Designing a minibinder against a Heliobacteriaceae methyltransferase

The target was a methyltransferase from Heliobacteriaceae.

Target sequence: MIFADWLPDAYRVLKPGGALYCYTRWDVYPQWHQRIAQLFTVKNCIIWSKNGGGMGDLRGQYSPSHEFLIFTTKGRHILNGKRISDVWPVARDAAAHHVHPTQKPVKLAETIIAKSSNPGDTVLIPFCGSGSDCVAAKKLGRRFIAFDVEQRYIDAAIKRVELVA

Starting binder: MSEAFEIAQRLLKEFLEELERARTDPEAAERILSRFRVVKINAKGEVRSSKEPKLLEEIVEDPDFDELKSLIIGLEDEAVEPILR

Folding the sequences together gives this model.
Amino acid sequence: MIFADWLPDAYRVLKPGGALYCYTRWDVYPQWHQRIAQLFTVKNCIIWSKNGGGMGDLRGQYSPSHEFLIFTTKGRHILNGKRISDVWPVARDAAAHHVHPTQKPVKLAETIIAKSSNPGDTVLIPFCGSGSDCVAAKKLGRRFIAFDVEQRYIDAAIKRVELVA
Amino acid sequence: MSEAFEIAQRLLKEFLEELERARTDPEAAERILSRFRVVKINAKGEVRSSKEPKLLEEIVEDPDFDELKSLIIGLEDEAVEPILR
Repeated sequence: MIFADWLPDAYRVLKPGGALYCYTRWDVYPQWHQRIAQLFTVKNCIIWSKNGGGMGDLRGQYSPSHEFLIFTTKGRHILNGKRISDVWPVARDAAAHHVHPTQKPVKLAETIIAKSSNPGDTVLIPFCGSGSDCVAAKKLGRRFIAFDVEQRYIDAAIKRVELVA
Repeated sequence: MSEAFEIAQRLLKEFLEELERARTDPEAAERILSRFRVVKINAKGEVRSSKEPKLLEEIVEDPDFDELKSLIIGLEDEAVEPILR
């Protein structure tokens, strides 16, 4: 079985200069990096620094306080706006577990989409969960296509997106 | 890797294969919208979802499923246009 066998298909549907961002954790990152680098240019391992630690193994692990975003490009990709650090302090959502067990903060997706896309670009959002990435795309006036396997997540994503002015 | 993670990777691959086919095959967009639970928004800000999608086999709610979260930015217009109309 080949890890991330969908990467060549993603490469083919991206414009030259398109980007791929993968959310991951430290213990899965090596497999992602190895596989992505075969096709794309890996530009950064972005550190999402959470405000406050998670549970983890309470006696045998330091409190987990970060996750990764692998910033990857197809050819030359120009980031928008001011140059920022690749360590992003973004707090967890305060209302944890209300729709999706691992809901990401909208602010995280807003940063990605603002830095890596222009108006009129389309963002593909696989397994969108409760729709934080969809909300971010709408707030920034981007097109998106999102899907998930559970109808309740799609319903939640639609409600959240519709609330964005 | 869990079984849910492997199924999810296969689903994403199939979605992307159909997305590329949609560049030249009008039925590919229909297959995407009939098979996957899609939400989409066009440049005018209009929110749409797939009509009456077929249920995929239930994928167990599994924390490892979330390890496939990604954003793919700057898709070819020809691939997305049939879906976003």

All structures and outcomes here are computed predictions, untested by experiment.

The first design carried Q9K. In the binder's first helix, Q9 had packed against target W6 and hydrogen-bonded to the backbone of target A4. The change sharply decreased predicted affinity. Lysine still touched W6, but the hydrogen bond vanished and the binder shifted, suggesting that the glutamine amide helped position the helix.

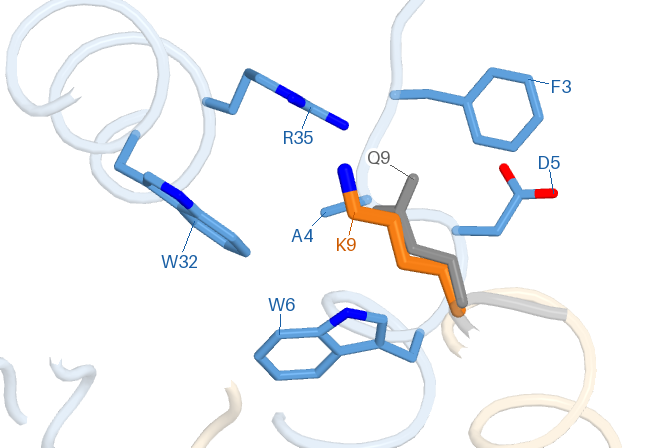
Q9K near target A4 and W6, with the old side chain gray, the new one orange and target residues blue. These views use one predicted model apiece and draw its polar contacts as dashes; a bond that most other predictions lack is treated as absent in the text.

F36G removed a binder loop side chain that had rested on target F147. Where this mutation was made, modelled affinity slipped. Glycine kept no steady target contact, so the likely costs were lost aromatic packing and a looser loop.

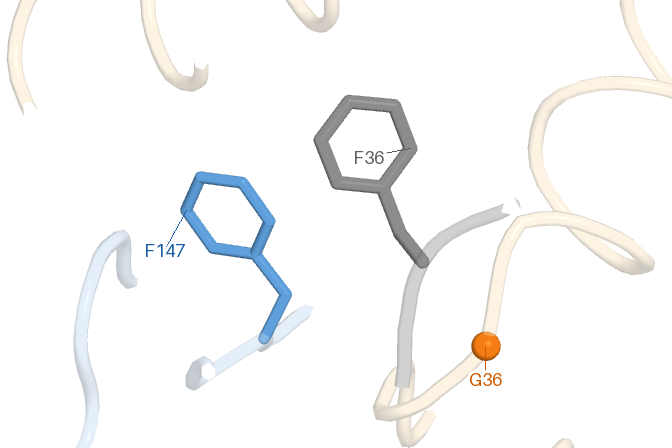
F36G beside target F147.

Q9L replaced the glutamine that touched target A4 and W6 with a nonpolar residue. Following Q9L, the target was predicted to be bound less well than by the running best. Like lysine, leucine kept W6 but lost the bond to A4, which again pointed to a role for the amide.

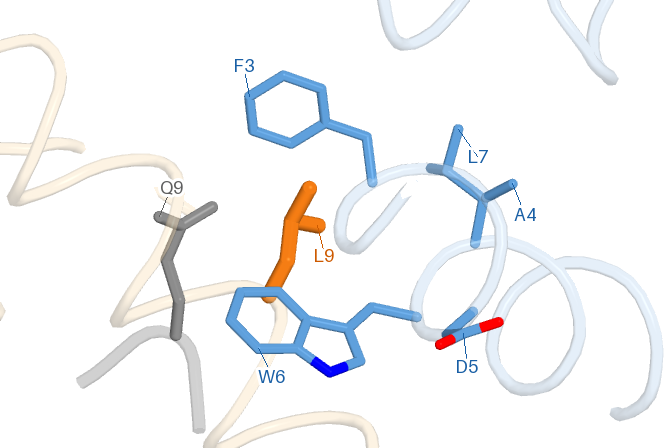
Q9L near target A4 and W6.

L71F lay in the binder's third strand, where leucine had paired its backbone with target Y21 and packed against target I112, V123, I125 and D133. The change left computed affinity about the same and was not kept. Phenylalanine preserved the backbone bond while trading V123 and I125 for packing on target Y21, Y23 and A109, apparently an even exchange.

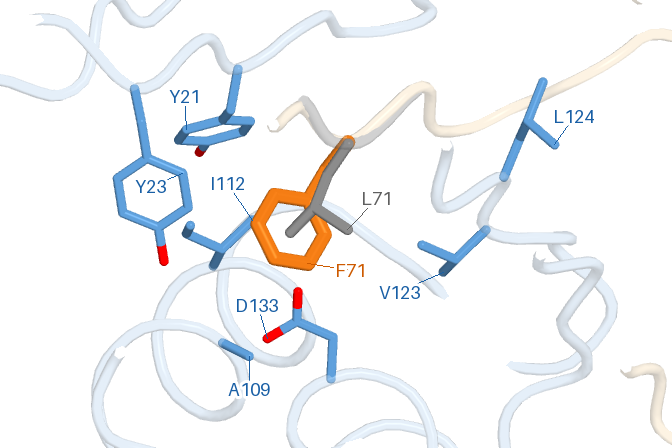
L71F among target Y21, Y23, A109, I112, V123 and D133.

L16R altered a first-helix leucine that had lain against target W6, D9 and A10. With it, the binder's predicted affinity fell steeply. The binder adopted a different pose, in which arginine had no steady target contact. A long, charged side chain probably could not be buried on this largely nonpolar patch, even with D9 nearby.

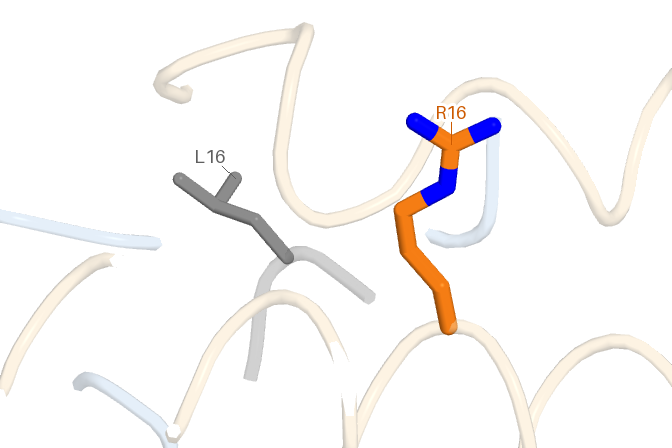
L16R, with the old binder laid onto the new pose and no target residue close enough to draw.

L16F put an aromatic ring in place of that same leucine, against target W6, D9 and A10. The target was expected to be bound about as well as by the running best, which stayed unchanged. Phenylalanine retained those neighbors and added target V13 and L124. The site seemed to need hydrophobicity without rewarding extra bulk.

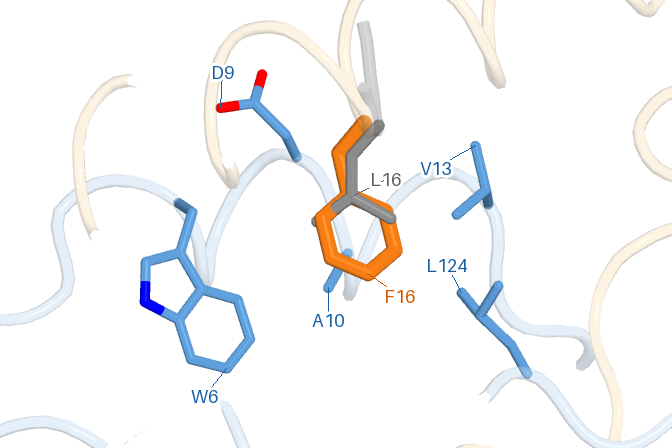
L16F with target W6, D9, A10, V13 and L124.

L12K changed a first-helix leucine nestled among target W6, P126, F127 and F147. The mutation greatly decreased predicted affinity. No reliable pose emerged, so its contacts could not be read, but burying a charge among these nonpolar rings would plausibly be costly.

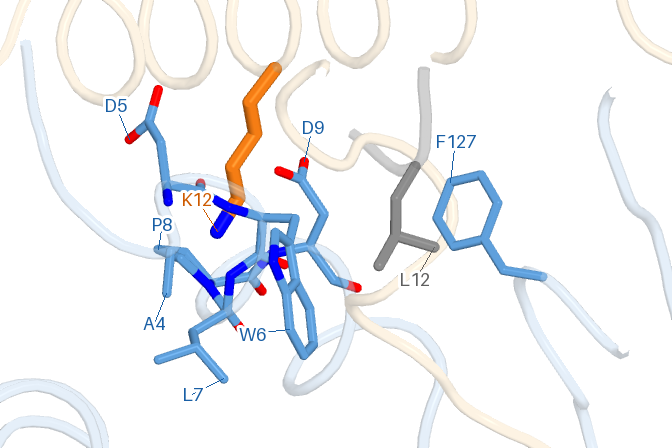
L12K laid onto the earlier design's pose, near target W6, D9 and F127.

I72F lay in the third strand, where isoleucine had touched target L14, L20 and L124 and formed a backbone hydrogen bond with L124. Here modelled affinity climbed, and the design became the running best. Phenylalanine kept all of these contacts and also reached target W6, A10 and P126. The ring probably filled hydrophobic space that isoleucine had left open.

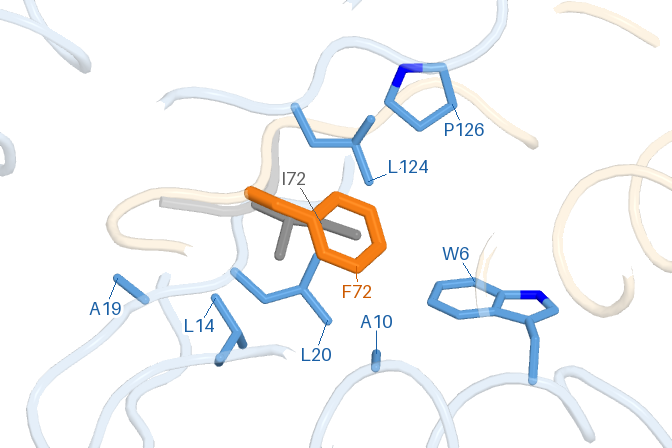
I72F among target W6, A10, L14, L20, L124 and P126.

L12N was made with I72F now carried forward, in a binder where L12 touched target W6, P126 and F147. The target was predicted to be bound more weakly than by the running best. Asparagine contacted target W6 and F127 but neither P126 nor F147, and its polar amide was probably a poor match for these rings.

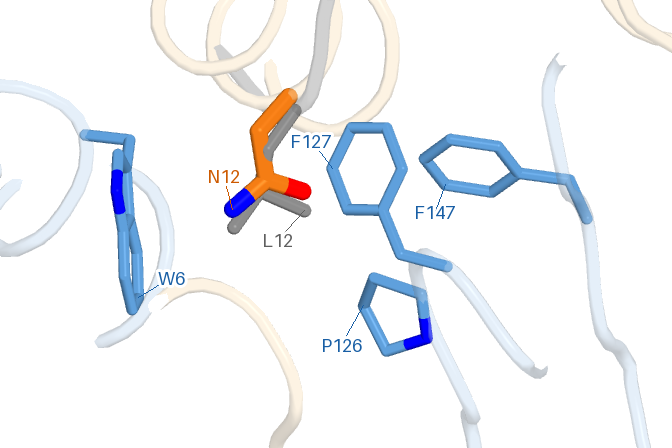
L12N with target W6, P126, F127 and F147.

S70N enlarged a third-strand serine that had rested on target C22. The change lowered the binder's computed affinity. Asparagine kept C22 and added target W6, while binder L75 lost its backbone bond to target T122. The larger residue may have disturbed the strand's fit, though the local contacts did not show why.

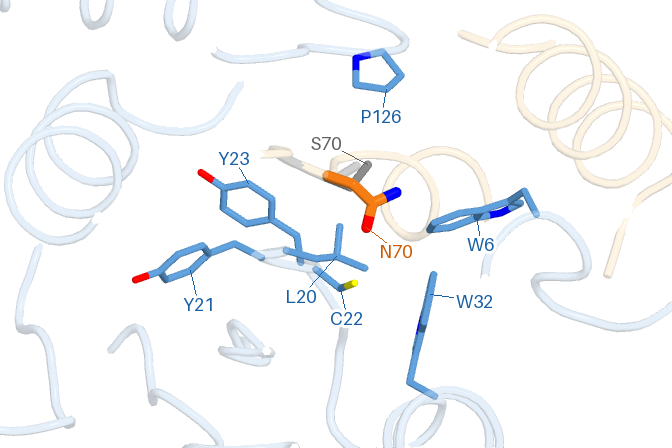
S70N near target W6 and C22.

L84E lay in the binder's last helix, where leucine had packed against target R143 and I145. Where it was made, predicted affinity dropped. Glutamate formed a salt bridge with R143 but lost I145, suggesting that the charge pair could not replace the hydrophobic contact.

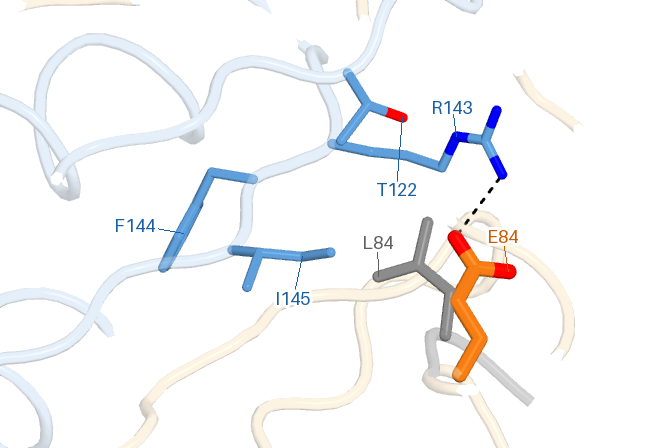
L84E beside target R143 and I145.

L12F introduced a ring at the leucine that touched target W6, P126 and F147. Following it, the target was expected to be bound far less well than by the running best. Phenylalanine kept those partners and added target F127, so the local contacts did not explain the loss. Binder L75 and D77 lost bonds to target T122 and R143, respectively, perhaps because the extra bulk disturbed the fit. Alongside lysine and asparagine, this suggested that both size and hydrophobicity mattered here.

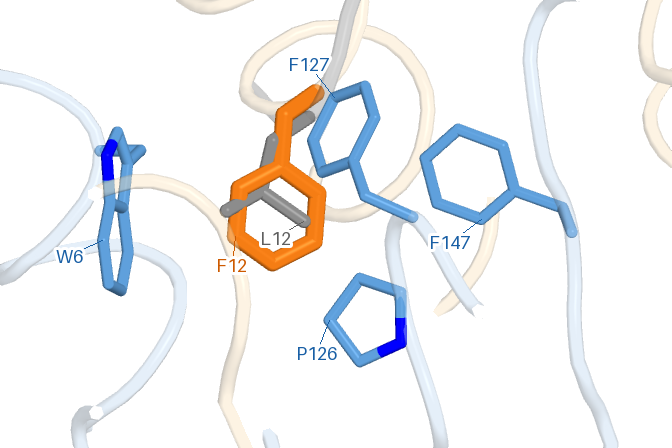
L12F among target W6, P126, F127 and F147.

L84F enlarged the leucine lying on target R143 and I145. This change decreased predicted affinity. The ring retained both partners and reached target T122, but binder L75 lost its backbone bond to T122. Hydrophobicity alone seemed insufficient, and leucine's shape may simply have fitted better.

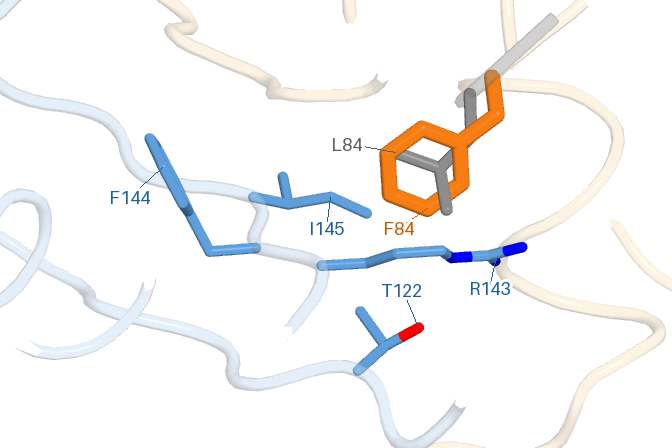
L84F with target T122, R143 and I145.

E67L lay in the binder's third helix, where glutamate had touched target R25 and V28 and formed a salt bridge with R25. Modelled affinity rose, and this design, carrying I72F+E67L, became the running best. Leucine touched only V28, while binder E61 gained packing on target Y153. A nonpolar neighbor may have suited V28 better, and the salt bridge may have barely repaid the cost of stripping water from its charges.

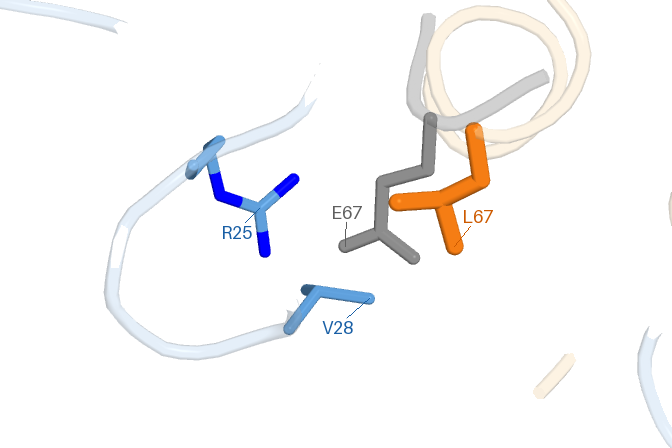
E67L beside target R25 and V28.

V39I added a methyl group in the binder's first strand, where valine had packed against target F144, A146, I154 and I158 and bonded to the backbone of A146. The target was predicted to be bound less tightly than by the running best. Isoleucine kept the backbone bond but lost packing on A146, and binder V47 lost target I158 and E162. The site probably had little room to spare.

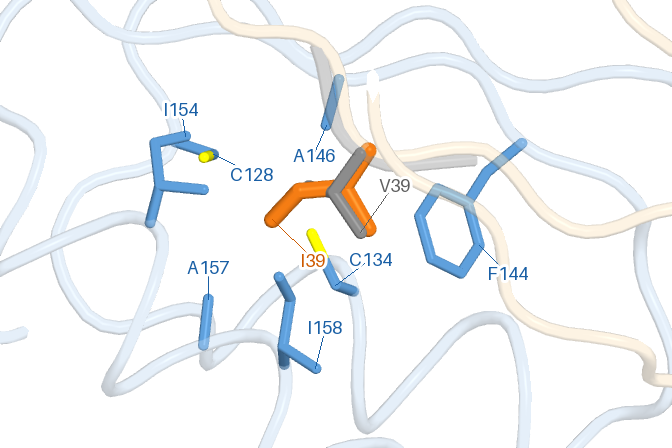
V39I among target F144, A146, I154 and I158.

I73S changed a third-strand isoleucine that had packed against target A19, Y21, I112, S116, S117 and V123, with a backbone bond to A19. The change greatly reduced computed affinity. Serine kept that bond and gained another to the backbone of S116, but packed only on S116. One new hydrogen bond apparently could not compensate for an emptied pocket.

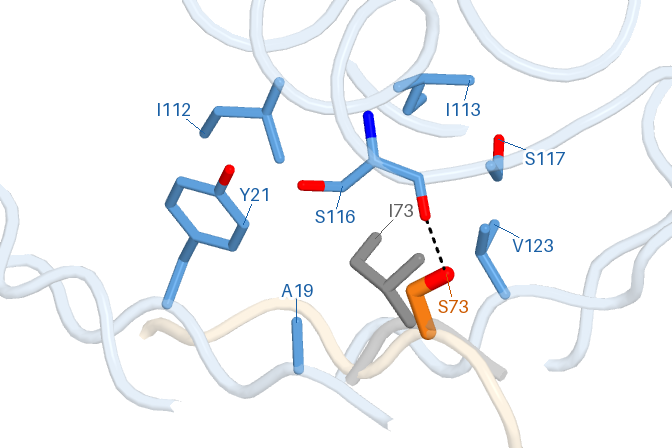
I73S among target A19, Y21, I112, S116, S117 and V123.

L84N placed an amide where leucine had covered target R143 and I145. With this mutation, predicted affinity fell steeply. Asparagine only grazed target T122, R143 and I145. It offered neither leucine's packing nor glutamate's salt bridge, which may explain why it fared worst of the replacements here.

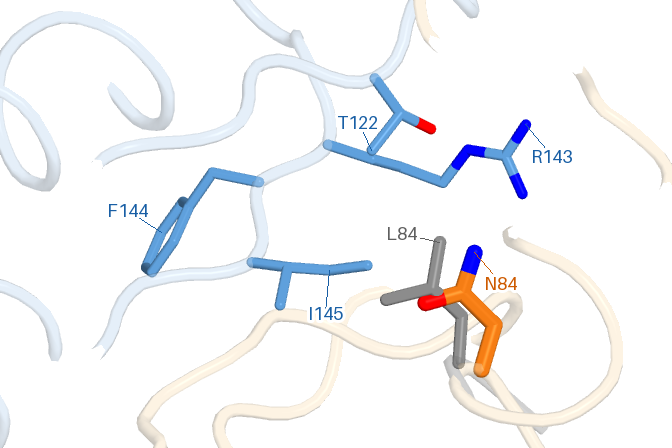
L84N near target T122, R143 and I145.

F15V shrank a first-helix phenylalanine that had lain against target L124 and F147. Following F15V, the target was expected to be bound much more weakly than by the running best. Valine reached only F147, and binder L19 lost target V13. The smaller residue probably left a gap, and its branching also suits helices poorly.

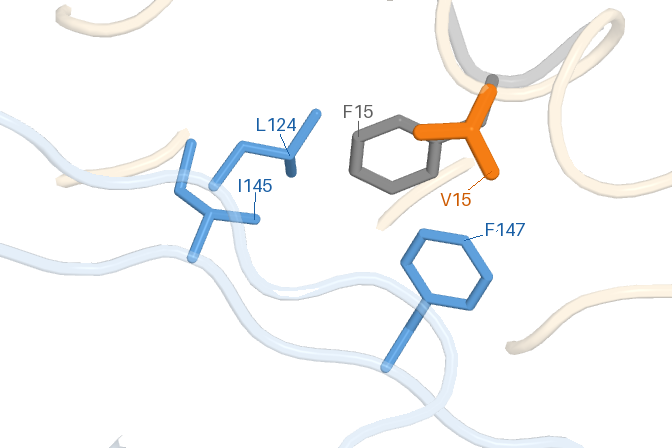
F15V with target L124 and F147.

The best design overall was I72F+E67L, predicted to bind far better than the starting binder, with a confidently modelled interface.

Final binder: MSEAFEIAQRLLKEFLEELERARTDPEAAERILSRFRVVKINAKGEVRSSKEPKLLEEIVEDPDFDLLKSLFIGLEDEAVEPILR

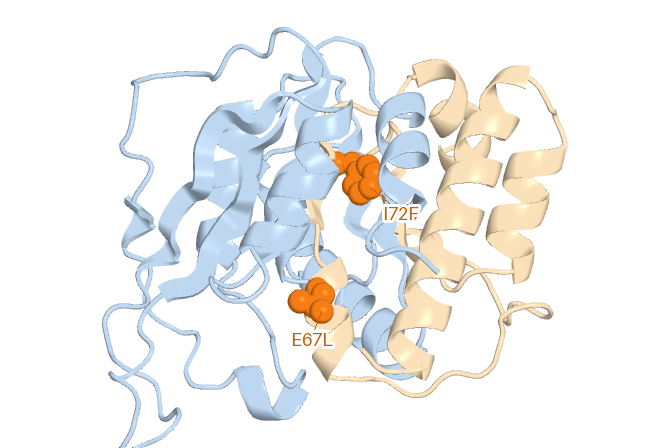
The final complex, with the target pale blue, the binder pale orange and the side chains of L67 and F72 as orange spheres.

For this target, the predictions favored backbone pairing supported by closely fitted hydrophobic side chains. Binder residues 71 to 73 bonded to the backbone of target Y21, L124 and A19, while binder V39 and I41 paired with target A146 and F144. Among the side chains, the models preferred phenylalanine at binder position 72, reaching toward target W6 and P126, and isoleucine at 73, beside target Y21 and V123. Position 71 accepted leucine or phenylalanine.

In the binder's first helix, the predictions favored glutamine at 9 for its bond to target A4, leucine at 12, phenylalanine at 15, and leucine or phenylalanine at 16. Elsewhere in the binder they favored phenylalanine over glycine at 36, valine at 39, serine at 70, leucine at 67 beside target V28, and leucine at 84 against target I145. They disfavored charged or polar residues at binder positions 12, 16 and 84, smaller side chains at 15 and 73, and extra bulk at 12, 39, 70 and 84. A new salt bridge or hydrogen bond did not make up for lost hydrophobic packing, and an added contact was no guarantee of better predicted binding.